Client: The target is a YCII-related domain-containing protein from a Candidatus Dojkabacteria bacterium: MKKFLLLTIGFEQPTDEIMAEWMKWFESIQEQIVQQVGLQNGKLVLREGVSDLKMDADALTGYLVITAKDMDEALEIAKKCPMITSTKVYEMMENE

The starting binder is a nanobody: EVQLVESGGGLVQAGGSLRLSCVASGITVSKHWMAWYRQPPGNERDWVATIYMMLIGYADSVKGRFTVSRDNAKNTLYLQMNSLEPEDTATYYCWDKQNDIWGQGTLVTVSS

Modelled complex:
Amino acid sequence: MKKFLLLTIGFEQPTDEIMAEWMKWFESIQEQIVQQVGLQNGKLVLREGVSDLKMDADALTGYLVITAKDMDEALEIAKKCPMITSTKVYEMMENE
Amino acid sequence: EVQLVESGGGLVQAGGSLRLSCVASGITVSKHWMAWYRQPPGNERDWVATIYMMLIGYADSVKGRFTVSRDNAKNTLYLQMNSLEPEDTATYYCWDKQNDIWGQGTLVTVSS
Repeated sequence: MKKFLLLTIGFEQPTDEIMAEWMKWFESIQEQIVQQVGLQNGKLVLREGVSDLKMDADALTGYLVITAKDMDEALEIAKKCPMITSTKVYEMMENE
Repeated sequence: EVQLVESGGGLVQAGGSLRLSCVASGITVSKHWMAWYRQPPGNERDWVATIYMMLIGYADSVKGRFTVSRDNAKNTLYLQMNSLEPEDTATYYCWDKQNDIWGQGTLVTVSS
């Protein structure tokens, strides 16, 4: 089993319906979740300065680390995510 | 048995701040759909904030002033309330939606 990083993109104030869709998705992959973390108070650091990151449709709102056999399985999991905007999927480099 | 116990309420002047706590037992707060509600005197319970995993929502009346958070080590849900107004006066409840369990409430009184 390999580890994959899923980056959840997009902020919208959730309704009860949206929350229930997320709960159903999390439950369906519960055994594969290694870590899940919400993100807030983001800052963008550039060579020329620092600015605040907005909680909008382009915001990185959270991440998950999941186990999956391969990228194809990780993508099938991510496709079922009730994402607001998008989900970025990366294979994590393993350390010995 | 699931139990939720709120604390941190009290009397505060307008413009002040309070942090409410909701200590949970029988569940893992970080994995449950948790919410804060409030009941103003003589009124129905109103939704304040919701947190589930990385999803957070706030009522329009409290956005920018209230922040919900969790401490997983203490299995505790928090509500940080800043810039309090007299209309924030209410009994505040935490709620576990998945078990439909409410705490006993903690009274917040905001004086002018």

Where do they meet?

Consultant: With each chain numbered sequentially, not by an antibody scheme, binder Trp33 in CDR1 and residues 52 to 55 in CDR2 cover a largely hydrophobic patch around the target's helical Met19, Trp22, Met23 and Phe26. All structures and binding effects here are computed predictions, not measurements. Each mutant is compared with the reference, the best design so far.

Client: Does Y52L favor or disfavor complex formation?

Consultant: Neither, by prediction, so the reference stands. Binder Tyr52 rests on target Met19, Met23 and Phe26. Leucine keeps both methionines and trades Phe26 for Trp22, suggesting that a nonaromatic hydrophobe can serve here.

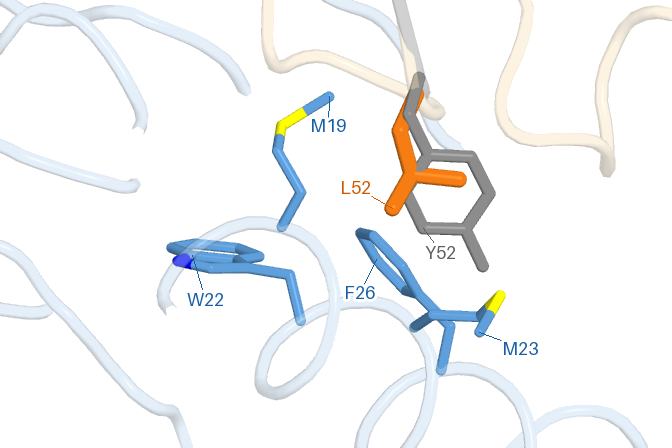
Y52L beside target Met19, Trp22, Met23 and Phe26, with the old side chain gray, the new one orange and target residues blue. Here and below, any dashes link polar atoms that lie close in one sampled model; some don't hold up in repeat predictions, and the text doesn't count them.

Client: Does Y52F+L55R gain or lose affinity?

Consultant: It loses much predicted affinity. Binder Leu55 normally lies against target Met19 and Trp22, beside Tyr52, but this mutant cannot be placed reliably. Arginine's charge may suit that greasy surface poorly, though the changes aren't separated.

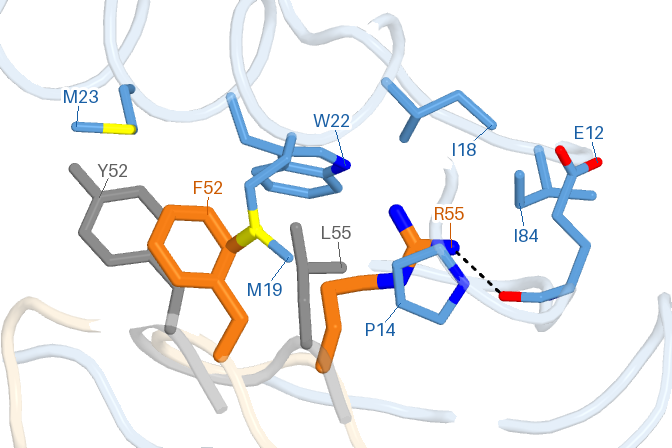
Y52F+L55R near target Pro14, Met19, Trp22 and Met23.

Client: After Y52H, does the nanobody bind more or less avidly?

Consultant: Far less avidly, in the prediction. No dependable arrangement replaces tyrosine's contacts with target Met19, Met23 and Phe26. Since leucine is tolerated, histidine's polarity is a likelier cause than its smaller size.

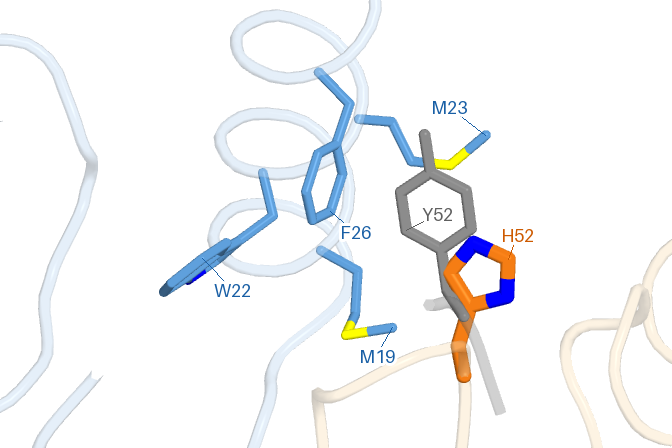
Y52H with target Met19, Trp22, Met23 and Phe26.

Client: True or false: G57S favors binding.

Consultant: False; modelled binding is about the same, so glycine stays. Binder Gly57 only grazes target Gln13 and Pro14, while serine meets both and hydrogen-bonds to Gln13. Binder Thr50 also replaces Tyr52 against target Met19. The added hydrogen bond brings no evident benefit.

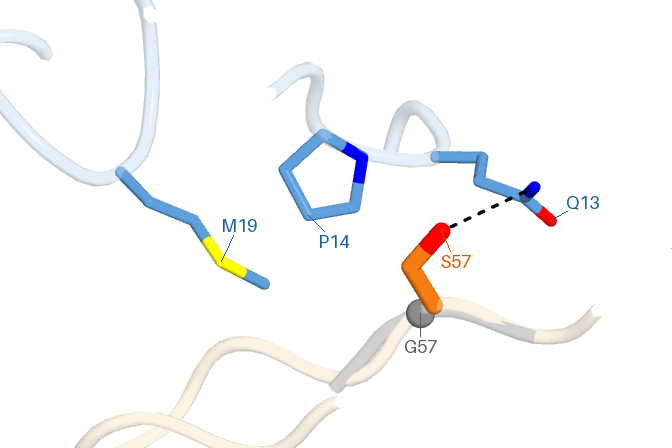
G57S beside target Gln13, Pro14 and Met19.

Client: Does L55F make a better binder?

Consultant: No, it is predicted to make a worse one. Leucine's fit against target Met19 and Trp22 gives way to an uncertain placement. Phenylalanine is also hydrophobic, so its bulk or flat shape may be the trouble.

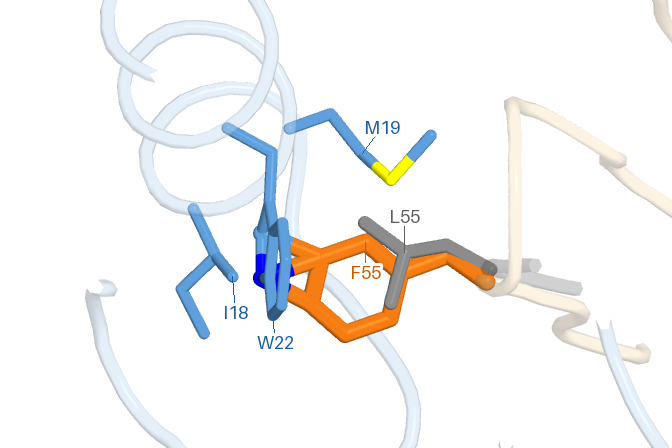
L55F near target Ile18, Met19 and Trp22.

Client: Suppose I56L goes in. What happens to binding?

Consultant: Computed binding stays put, as does the reference. Binder Ile56 skims target Phe11, Pro14 and Gln40, and leucine merely brushes these and Gln13. Binder Tyr52 picks up target Trp22, without apparent gain.

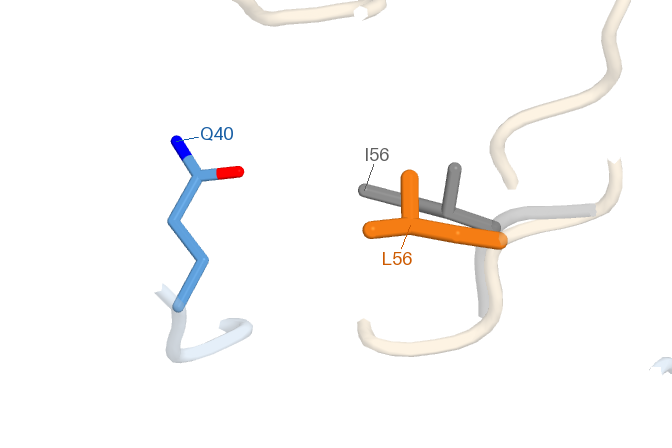
I56L beside target Gln40.

Client: Is complex formation favored or disfavored by Y52M+M54S?

Consultant: Strongly disfavored, by prediction, with no trustworthy bound structure. In the reference, binder Tyr52 covers the helical patch and Met54 reaches target Phe26, Gly62 and Leu64. Small, polar serine probably cannot fill that space, but either change could be responsible.

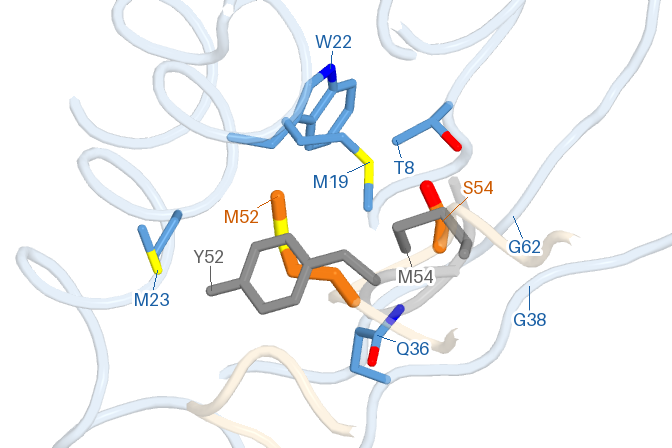
Y52M+M54S with target Thr8, Met19, Trp22, Met23 and Gly62.

Client: Does W33G gain or lose affinity?

Consultant: It loses predicted affinity. Binder Trp33 spans target Asp16, Met19, Ala20 and Met23. Glycine has no side chain to cover that stretch of helix, which may be why the docking becomes uncertain.

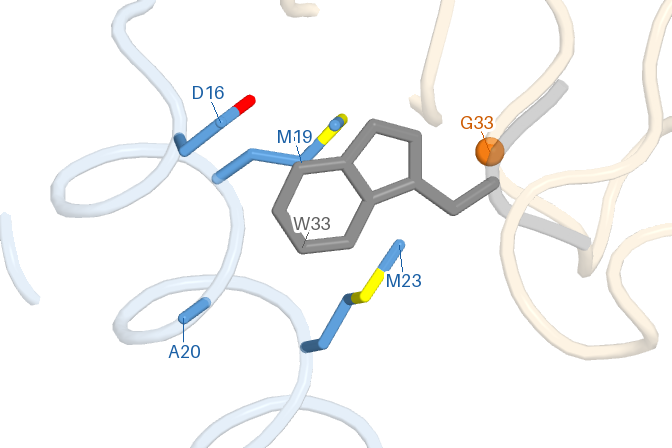
W33G near target Asp16, Met19, Ala20 and Met23.

Client: With L55Y, is binding more or less avid?

Consultant: It is expected to be far less avid. Leucine's packing with target Met19 and Trp22 yields to no reliable arrangement. Together with phenylalanine, this suggests that aromatic rings fit poorly here, and the hydroxyl may add a burial cost.

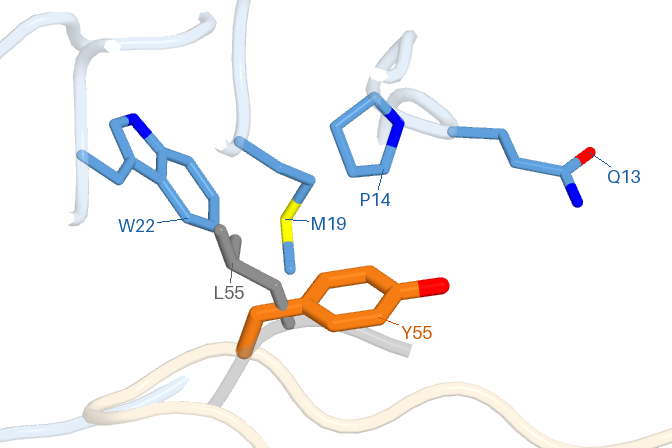
L55Y beside target Gln13, Pro14, Met19 and Trp22.

Client: True or false: W33M favors binding.

Consultant: False; it is predicted to disfavor binding, and the mutant's position is unclear. A flexible hydrophobic chain apparently cannot replace tryptophan's broad ring across the target helix from Asp16 to Met23.

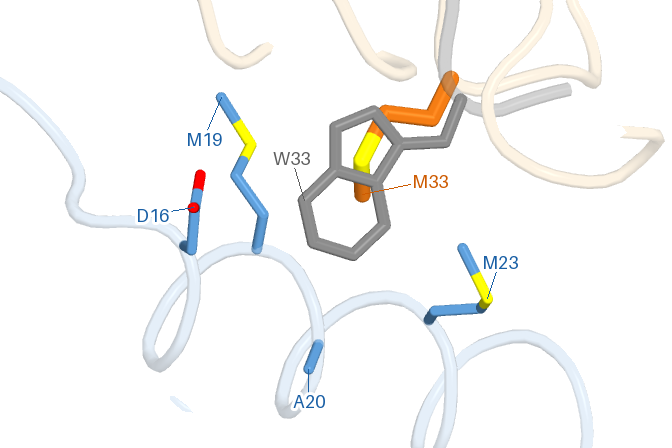
W33M with target Asp16, Met19, Ala20 and Met23.

Client: Does M53R make this a better binder?

Consultant: Yes, by prediction, and it becomes the reference. Arginine keeps methionine's contacts with target Phe26 and Gln36 and adds a hydrogen bond to Gln36, while binder Tyr52 gains target Trp22. Arginine's hydrocarbon stem plausibly preserves the packing as its tip finds a polar partner.

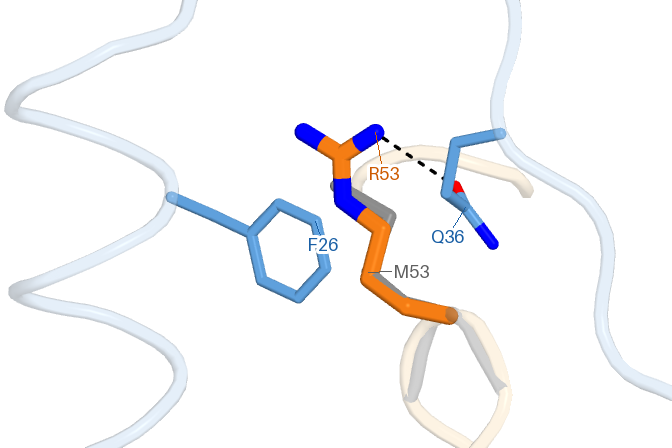
M53R beside target Phe26 and Gln36.

Client: If I56F is added, what happens to binding?

Consultant: Predicted binding increases, making M53R+I56F the reference. Where isoleucine only skims the surface, phenylalanine settles against the target's Phe11 and Met55. The longer ring seems to bridge a gap that isoleucine and leucine leave open.

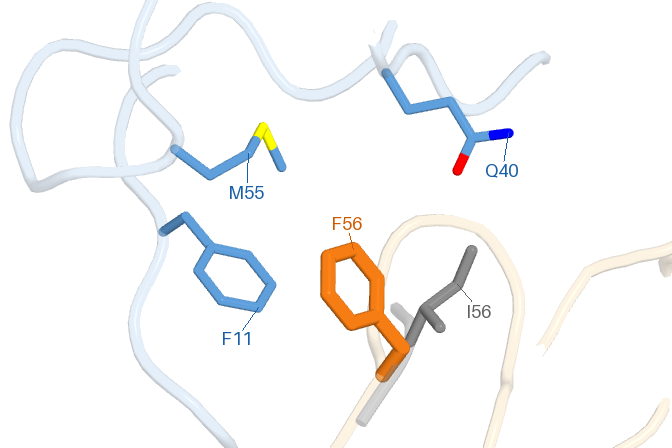
I56F near target Phe11, Gln40 and Met55.

Client: Does M54L favor or disfavor the complex?

Consultant: Neither, as modelled, so methionine stays. Binder Met54 now contacts target Trp22, Phe26 and Thr61, and leucine swaps Thr61 for Leu64. Binder Ser30 and Arg53 gain hydrogen bonds to target Gln36 and Gln30 respectively, and binder Phe56 reaches target Leu39, all without net benefit.

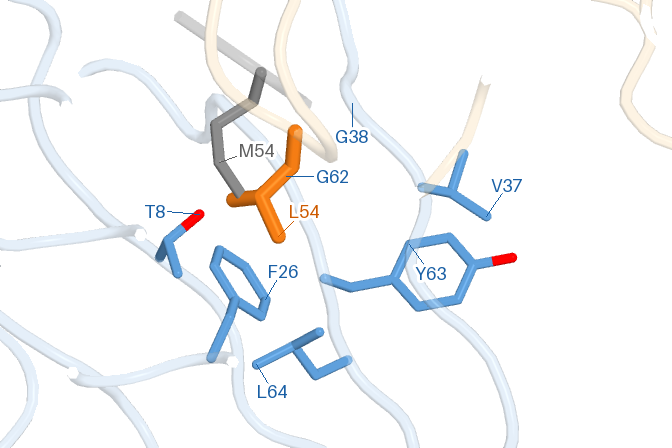
M54L with target Thr8, Phe26, Val37 and Leu64.

Client: Does W33Y gain or lose affinity?

Consultant: It loses computed affinity. Tryptophan in this reference covers target Asp16, Met19 and Met23, whereas tyrosine keeps only Met19. Even another aromatic appears too small.

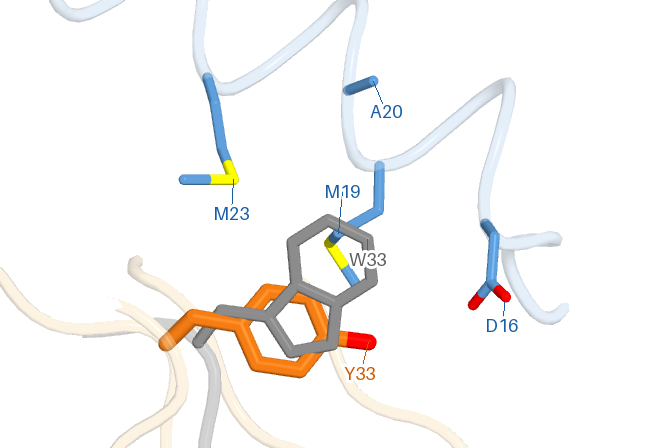
W33Y beside target Asp16, Met19, Ala20 and Met23.

Client: After F56W, does it bind more or less avidly?

Consultant: Apparently neither; predicted binding looks unchanged, and phenylalanine stays. Both rings lie against target Phe11 and Met55, so the extra bulk finds no new partner.

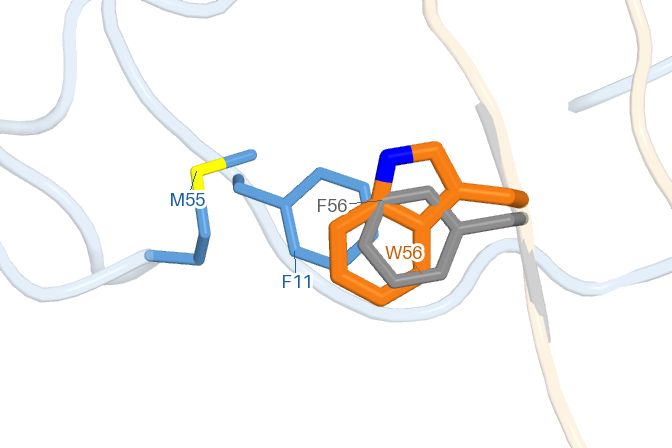
F56W near target Phe11 and Met55.

Client: True or false: Y52F+G57I favors binding.

Consultant: False; predicted binding falls sharply. Binder Phe52 keeps tyrosine's partners, and Ile57 presses on target Phe11, Gln13 and Pro14, where glycine only brushes Gln13. Despite some new contacts nearby, binder Phe56 loses target Phe11 and Met55, and binder Tyr58 loses its backbone hydrogen bond to target Gln13. Isoleucine may wedge the loop aside, though the missing hydroxyl could also matter.

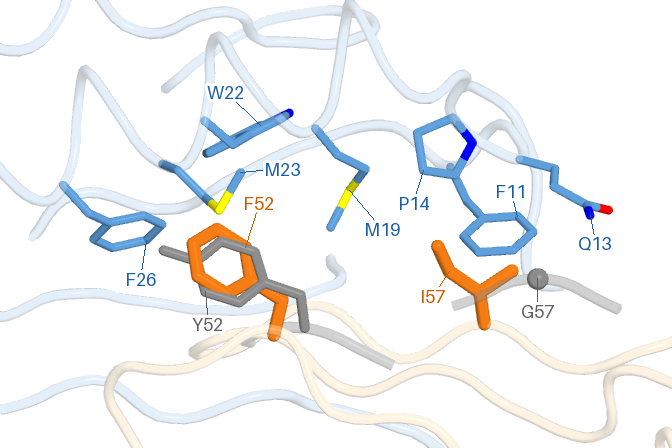
Y52F+G57I with target Phe11, Gln13, Pro14, Met19 and Phe26.

Client: Does W33F+Y52D make a better binder?

Consultant: No, a far worse one by prediction, with no credible placement. Binder Trp33 and Tyr52 jointly cover target Met19 and Met23. Shrinking one and charging the other probably undermines that cover, in unknown shares.

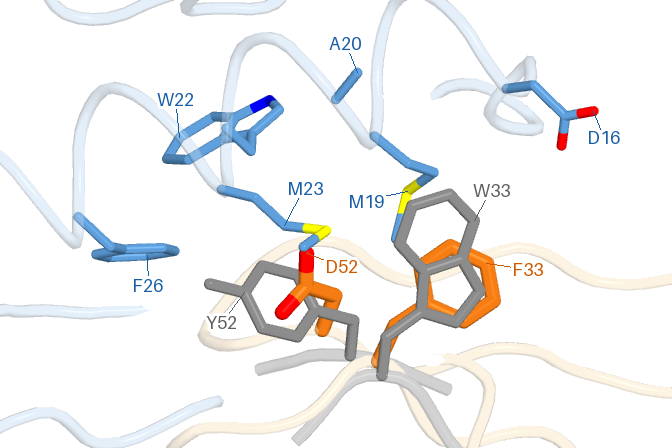
W33F+Y52D near target Asp16, Met19, Trp22, Met23 and Phe26.

Client: What happens to binding with M54I+L55I?

Consultant: Predicted binding increases, and both changes join the reference. Binder Ile54 keeps target Phe26 and trades Trp22 and Thr61 for the strand residues Thr8, Gln36, Val37, Gly38 and Leu64. Binder Ile55 adds target Pro14 to Met19 and Trp22. The gains at binder Ser30, Arg53 and Phe56 seen with M54L recur, but since they give no net benefit there, the branched isoleucines' fit is the likelier cause. Neither change can be credited alone.

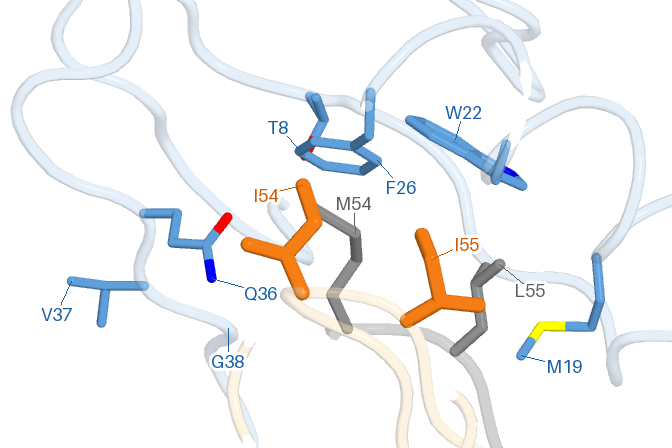
M54I+L55I beside target Thr8, Met19, Trp22, Phe26 and Val37.

Client: Which design comes out best overall?

Consultant: M53R+M54I+L55I+I56F, with a confidently modelled interface and far better predicted binding than the start: EVQLVESGGGLVQAGGSLRLSCVASGITVSKHWMAWYRQPPGNERDWVATIYRIIFGYADSVKGRFTVSRDNAKNTLYLQMNSLEPEDTATYYCWDKQNDIWGQGTLVTVSS

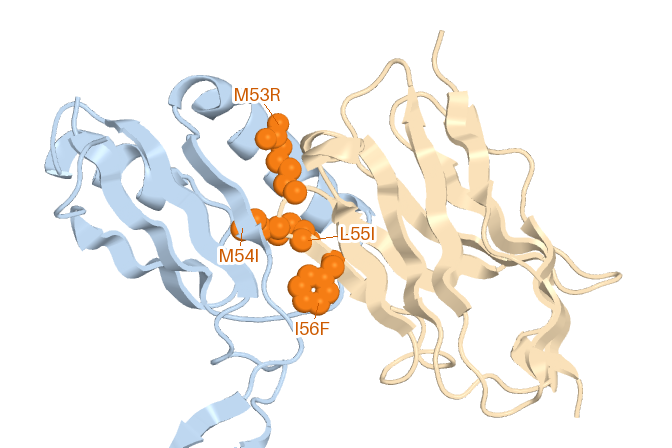
The whole final complex, with the target pale blue, the binder pale orange and the changed side chains as orange spheres.

Client: So what does this target want from a binder?

Consultant: The predictions favor closely fitted hydrophobic cover over target Met19, Trp22, Met23 and Phe26. On the binder, that means tryptophan at 33, tyrosine or leucine at 52, and aliphatic chains at 54 and 55, best as paired isoleucines. Around that core, they favor Arg53 for hydrogen bonds to target Gln30 and Gln36, and phenylalanine or tryptophan at 56 to reach target Phe11 and Met55. Glycine or serine at binder position 57 seems to leave room for Tyr58's backbone bond to target Gln13. They argue against shrinking binder Trp33, histidine at 52 and aromatics at 55. On the weaker evidence of paired changes, they also discourage charge at 52 or 55, serine at 54 and bulk at 57.